User: How can a minibinder grip a bacterial WYL domain-containing protein at a site where nonpolar side chains and exposed backbone lie among polar and charged groups?

The target is: MSIADAIRTRKLLQFSYDGHPRTVEPHTYGIDGKGHQALRAYQVRGGSESGEYVGWKLFHVAEMRGTAILNQGFTGPRNGYKKGDKAFARIMAEL

The starting binder is: LLDLTGYDDVKTILLDKNGKPKSKKDIEILKNIDRSEYLIIYMAPGPYYKSKKKKYQWLMIYRKLKQ

Computed backbone of the complex, before any changes:
Amino acid sequence: MSIADAIRTRKLLQFSYDGHPRTVEPHTYGIDGKGHQALRAYQVRGGSESGEYVGWKLFHVAEMRGTAILNQGFTGPRNGYKKGDKAFARIMAEL
Amino acid sequence: LLDLTGYDDVKTILLDKNGKPKSKKDIEILKNIDRSEYLIIYMAPGPYYKSKKKKYQWLMIYRKLKQ
Repeated sequence: MSIADAIRTRKLLQFSYDGHPRTVEPHTYGIDGKGHQALRAYQVRGGSESGEYVGWKLFHVAEMRGTAILNQGFTGPRNGYKKGDKAFARIMAEL
Repeated sequence: LLDLTGYDDVKTILLDKNGKPKSKKDIEILKNIDRSEYLIIYMAPGPYYKSKKKKYQWLMIYRKLKQ
């Protein structure tokens, strides 16, 4: 199971990032302009010391820890999704 | 990647710096949890801390789906 598989099957991902638990809807996975793996995802839970962050974020895959593919899915792209996201030099998977 | 598609995501429990849940409610949840039905995964902050100075620890609790 891979990040690309989670995108293709529309499953949520859960991982640690920058000291916070994150549950996200993965949308675009690939290589950014500096050659690093990145994930554009819509965060639905986690993200601060006292509260929730809900919204878009570009995650650097090397900074993700304990990444899990969950049983829970999502129905489709969130508002603001850009097919062919220009943050990526190479897209390996997208919705 | 950890494949948890055989589990339901149940709860995240924040832990203090000593590894204890921050709320009494969460302590009771862990005390009564059936370890044969639930998977508990300890998560610590990664090696990268950027602008935030705080370090978080937490437990992720998943329930096994029955076949």

Model: It has to cover nonpolar surface while finding partners for the polar groups it takes out of water. All structures and outcomes here are computational predictions, unconfirmed by experiment.

User: The first trial is W58Y. The binder's Trp58, on its third strand, rests against target Ser16, Gly19, His20 and Pro21. What happens?

Model: The design ranks higher, and the mutation is kept. Tyr58 still covers Ser16, His20 and Pro21, and hydrogen bonds to Ser16. Binder Lys54 and Lys55 gain hydrogen bonds to target His20 and Asp18, respectively. A ring with a hydroxyl probably suits this partly polar patch.

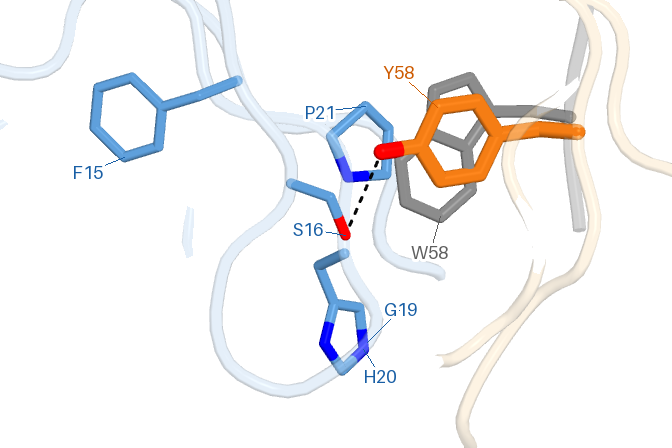
W58Y beside target Ser16, His20 and Pro21, with the old side chain gray, the new orange and target residues blue. These views use one predicted model apiece and draw its polar contacts as dashes; the text goes by what most predictions agree on, which may be fewer bonds.

User: What about L1F with L65N? Both are in binder loops, Leu1 touching target Ser2, Ile3, Thr67 and Ile69, and Leu65 touching Asn71.

Model: This ranks lower than the best design so far. Phe1 adds target Met1 to its contacts, while Asn65 only grazes Asn71. Lost packing there may matter, but either mutation could be responsible.

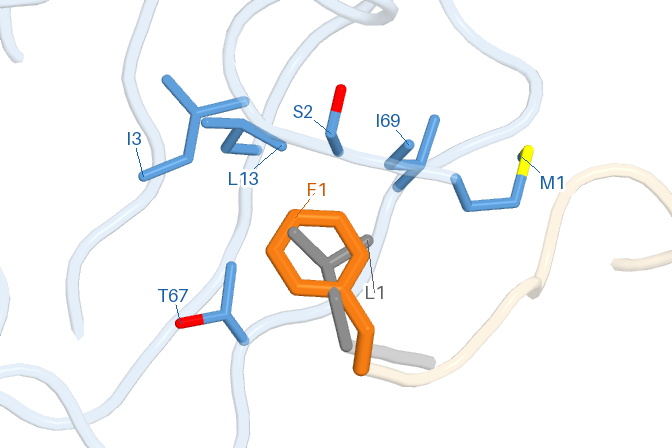
L1F beside target Met1, Ile3 and Ile69.

User: And L4Y with Y58M? The binder's loop residue Leu4 lies against target Ala68 and Leu70, and Tyr58 bonds to Ser16.

Model: The pair ranks lower. Tyr4 keeps a backbone hydrogen bond to target Ile69 but leaves Leu70, and Met58 covers the same patch without the Ser16 bond. Either loss could explain the drop.

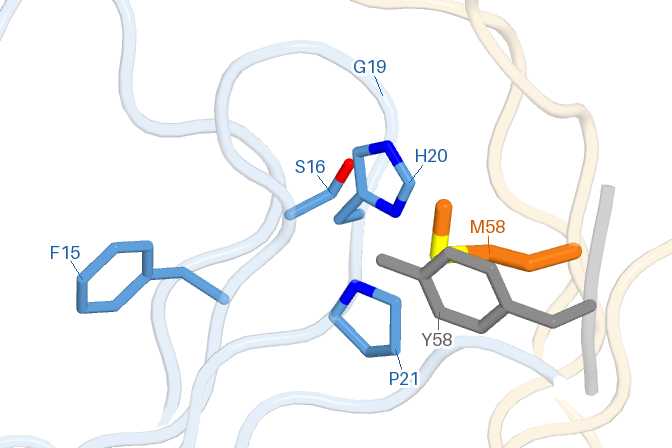
Y58M beside target Ser16, His20 and Pro21.

User: What does L65I do, where the binder's leucine meets target Asn71?

Model: The ranking is essentially unchanged, so leucine stays. Ile65 also rests on Asn71, suggesting that either branched nonpolar shape fits.

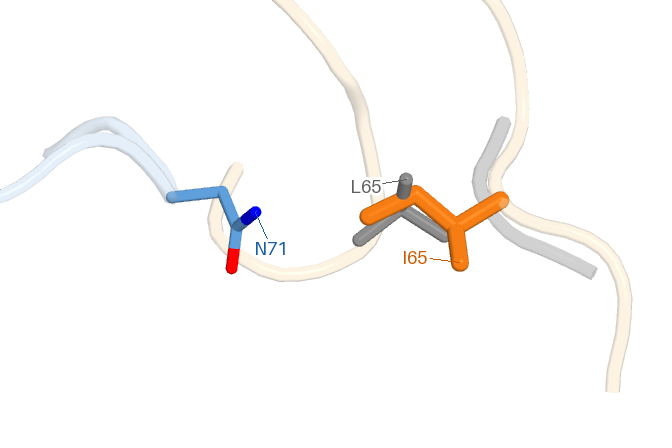
L65I beside target Asn71.

User: Suppose L65N comes with D3M, in the binder loop where Asp3 touches target Met1?

Model: That ranks far lower. The binder cannot be placed reliably, so there are no contacts to explain the fall.

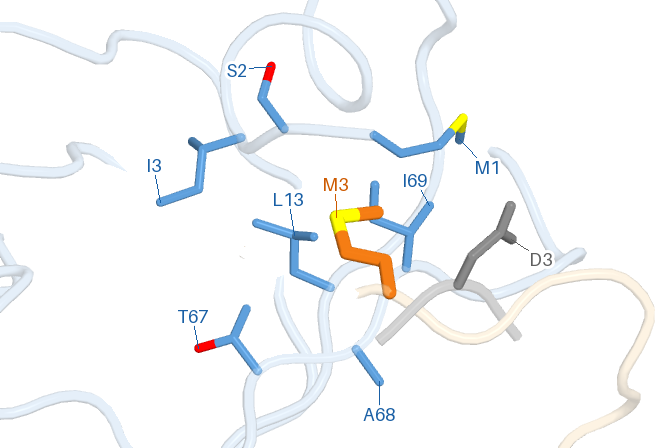
D3M, laid onto the earlier design's pose, near target Met1 and Ile69.

User: How about L1F with P47T? Binder Leu1 sits by target Ile3 and Ile69, and the loop residue Pro47 leans on target Arg65.

Model: It ranks lower. Phe1 again reaches Met1, while Thr47 has no lasting contact. Both phenylalanine variants have slipped, though neither isolates that mutation.

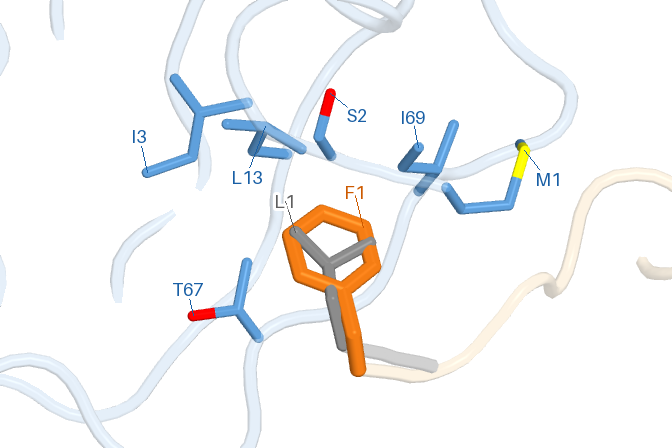
L1F near target Ser2, Ile3 and Thr67.

User: What if L65K alone replaces the binder's leucine against target Asn71?

Model: The result ranks lower. Binder Lys65 and Asp8 both gain hydrogen bonds to Asn71, but Lys54 and Lys55 lose theirs to target His20 and Asp18. A nonpolar residue may serve better here, since exposed hydrogen bonds compete with water.

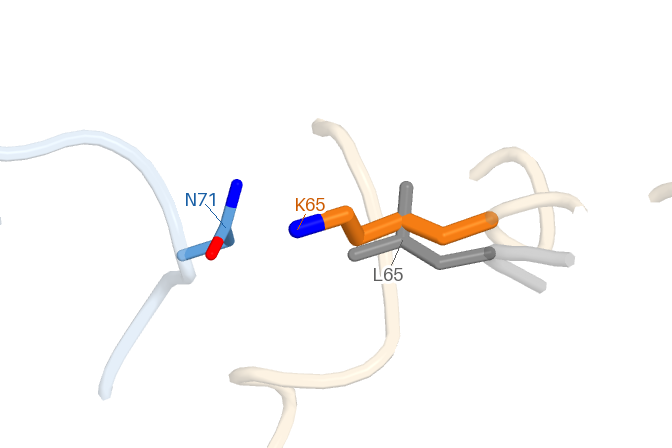
L65K beside target Asn71.

User: And T5Y with Y58M? The binder's loop residue Thr5 touches target Ile69 and Asn71, while Tyr58 covers Ser16, His20 and Pro21.

Model: Together they rank far lower, with no dependable binding arrangement. Tyrosine might crowd the threonine's place while methionine gives up a hydrogen bond, but that is conjecture.

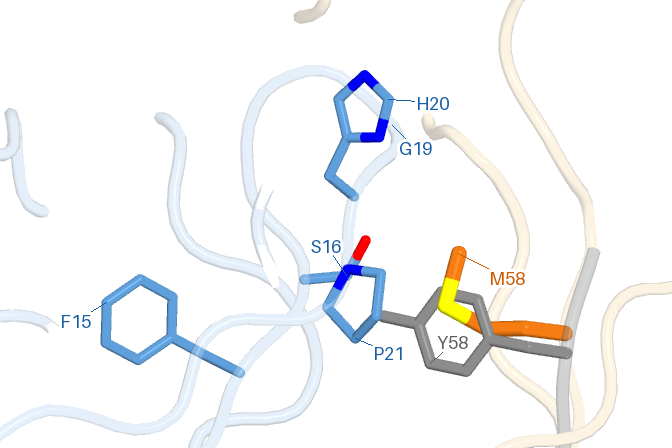
Y58M near target Ser16, Gly19 and Pro21.

User: What about G46A with L65K? The binder's loop residue Gly46 brushes target Arg65, and Leu65 rests on Asn71.

Model: This ranks lower, as L65K does alone. Ala46 has no stable contact, and Lys65 still touches Asn71. The lysine may be enough to account for the decline.

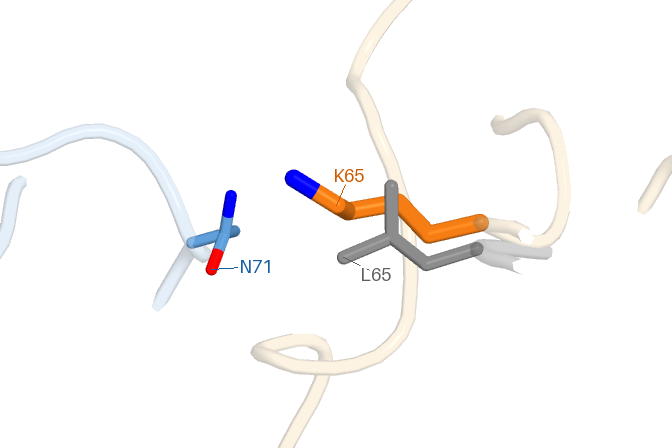
L65K next to target Asn71.

User: How do T5S and D9M fare? Binder Thr5 meets target Ile69 and Asn71. Asp9, on the first strand, forms a salt bridge with target Arg45, hydrogen bonds to Gln14 and touches Leu70.

Model: They rank far lower, and the binder's placement becomes uncertain. Losing threonine's methyl group, aspartate's charge or both could be the cause.

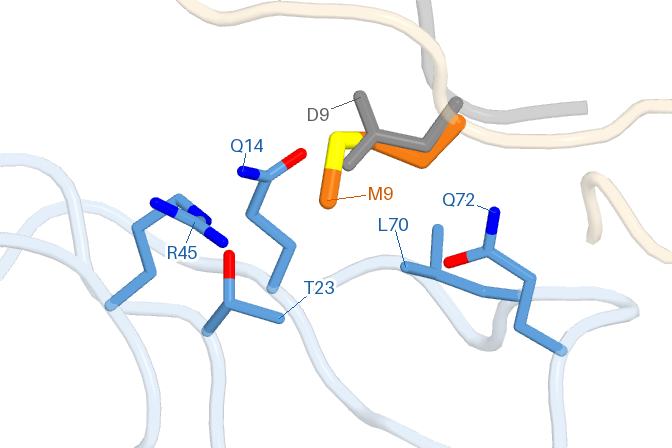
D9M near target Gln14, Arg45 and Leu70.

User: Then D9F with I41R? This replaces the same aspartate, along with Ile41 on the binder's second strand, which has no regular target partner.

Model: The design ranks higher, and both mutations carry forward. Phe9 lies against target Gln14 and Arg45, with a backbone hydrogen bond to Gln72. Arg41 bonds to the backbone of target Gly66, and binder Met43 shifts from Arg65 to Phe15 and Ser16. The salt bridge is evidently dispensable in this combination, perhaps because a ring pairs well with arginine, though the credit cannot be divided.

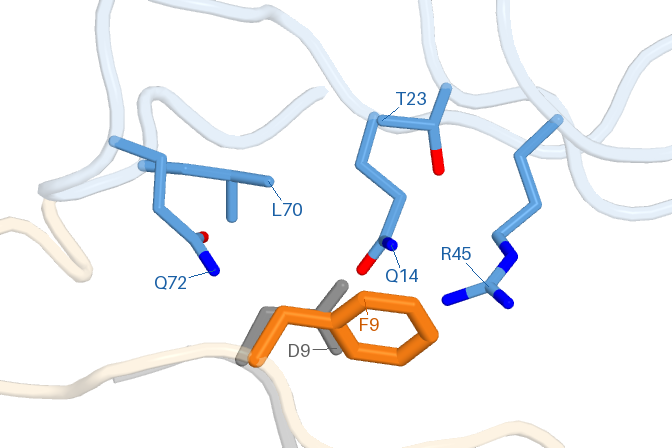
D9F beside target Gln14, Arg45 and Gln72.

User: What of Y48F with M60L? The binder's loop residue Tyr48 skims target Arg65, and Met60, on the third strand, touches Gln14 and Pro21.

Model: It ranks about level with the best design so far, and neither is adopted. Phe48 has no persistent contact, while Leu60 keeps only Gln14. Binder Thr12 picks up Pro21, so gains and losses may cancel.

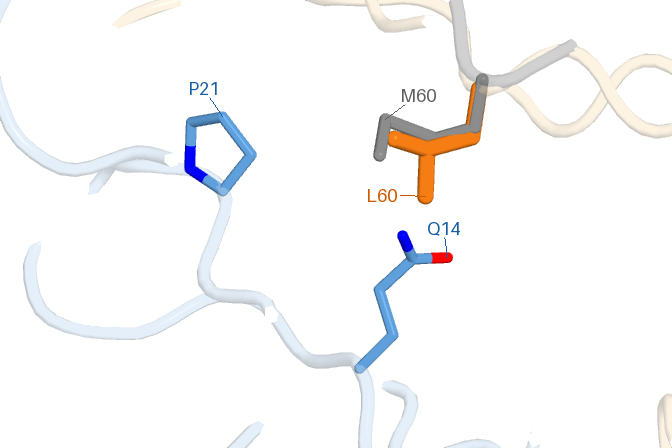
M60L beside target Gln14 and Pro21.

User: And L1K, where the binder's leucine sits among target Ser2, Ile3, Thr67 and Ile69?

Model: That single mutation ranks far lower. Lys1 makes only glancing contact with target Met1 and Thr67. The isoleucines probably need a nonpolar partner, and burying a charge against them would be costly.

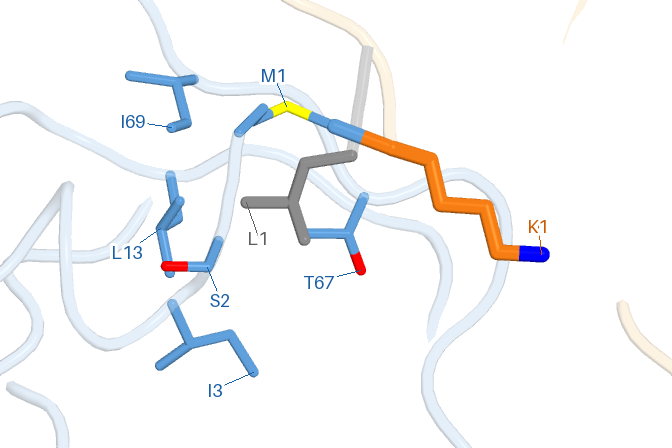
L1K near target Met1, Ile3, Thr67 and Ile69.

User: What happens with S51P and Y56R? In this binder loop, Ser51 grazes target Asp18, while Tyr56 touches His20 and hydrogen bonds to Glu49.

Model: The variant ranks lower. Pro51 holds no steady contact, and Arg56 lies on target Gly19 and His20 without pairing with Glu49, despite their opposite charges. Losing Glu49 may hurt, as may stiffening the loop.

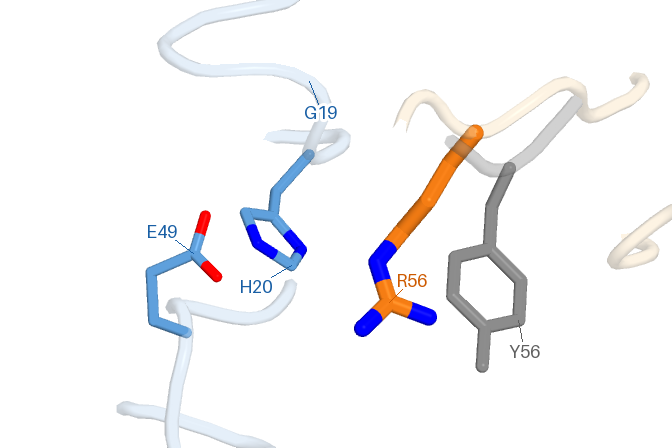
Y56R near target Gly19, His20 and Glu49.

User: And Y56Q alone, at that contact with target His20 and Glu49?

Model: It too ranks lower. Gln56 merely brushes target Gly19. Glutamine can form hydrogen bonds, but it seems to lack the reach and flat surface that tyrosine supplies.

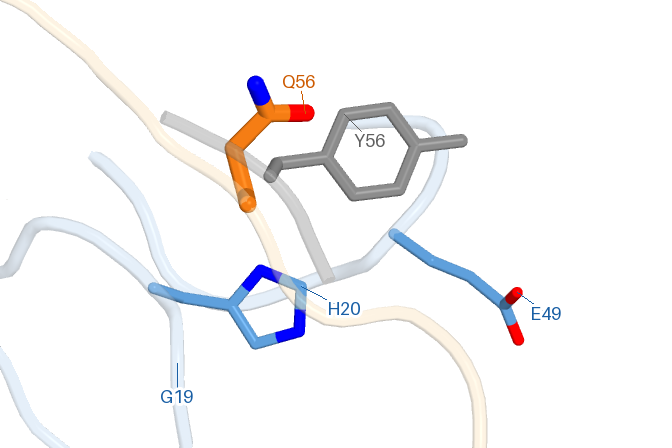
Y56Q near target Gly19, His20 and Glu49.

User: How about M43F with M60L? Binder Met43, on the second strand, touches target Phe15 and Ser16, and Met60 touches Gln14 and Pro21.

Model: This ranks higher, and both are kept. Phe43 holds Phe15 and Ser16 and extends to Pro21, while Leu60 retains Gln14 and Pro21. Less flexible side chains may cover this surface more snugly, although neither mutation is tested alone.

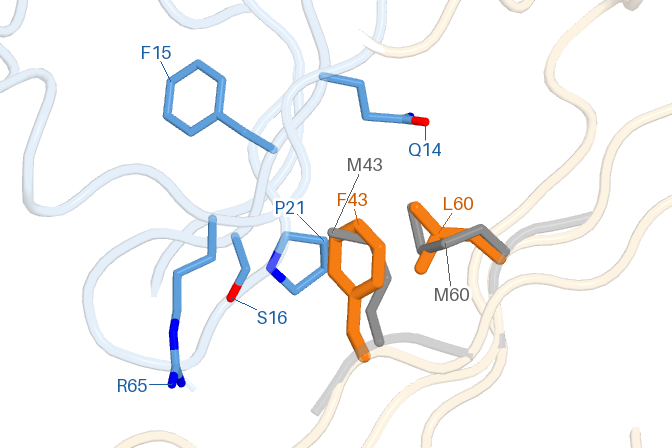
M43F and M60L beside target Gln14, Phe15, Ser16 and Pro21.

User: Which design is best overall?

Model: The one carrying D9F, I41R, M43F, W58Y and M60L, which ranks far higher than the start and has a confidently predicted interface.

Its sequence is: LLDLTGYDFVKTILLDKNGKPKSKKDIEILKNIDRSEYLIRYFAPGPYYKSKKKKYQYLLIYRKLKQ

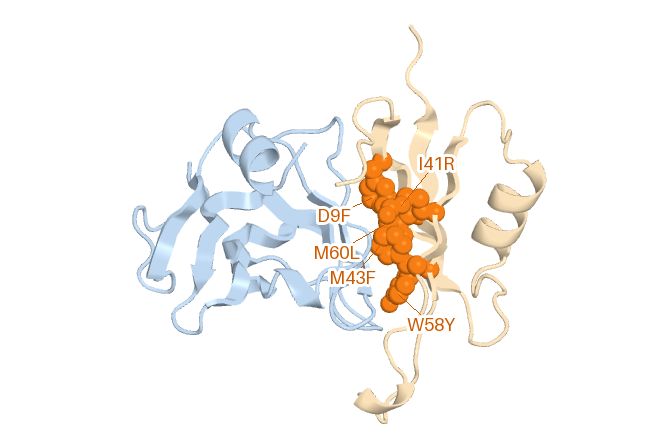
The final complex, with the target pale blue, the binder pale orange and side chains that differ from the start as orange spheres.

User: So what does this target want from a binder?

Model: The predictions favor an N-terminal segment whose Leu2 and Leu4 pair backbone to backbone with target Thr67 and Ile69, with a leucine at binder position 1 against target Ile3. They favor tyrosines at binder positions 56 and 58, offering rings and hydrogen bonds around target Glu49, His20 and Pro21, and leucine or isoleucine at 65 against target Asn71.

Other preferences are supported only as pairs. Binder Phe9 on target Arg45 comes with Arg41 reaching the Gly66 backbone, and binder Phe43 and Leu60 together cover target Gln14 to Ser16 and Pro21.

The predictions argue against lysine at binder position 65, glutamine at 56 and especially lysine at 1. Mutations at 3 and 5 also call for caution, since they appear in pairs that rank far lower.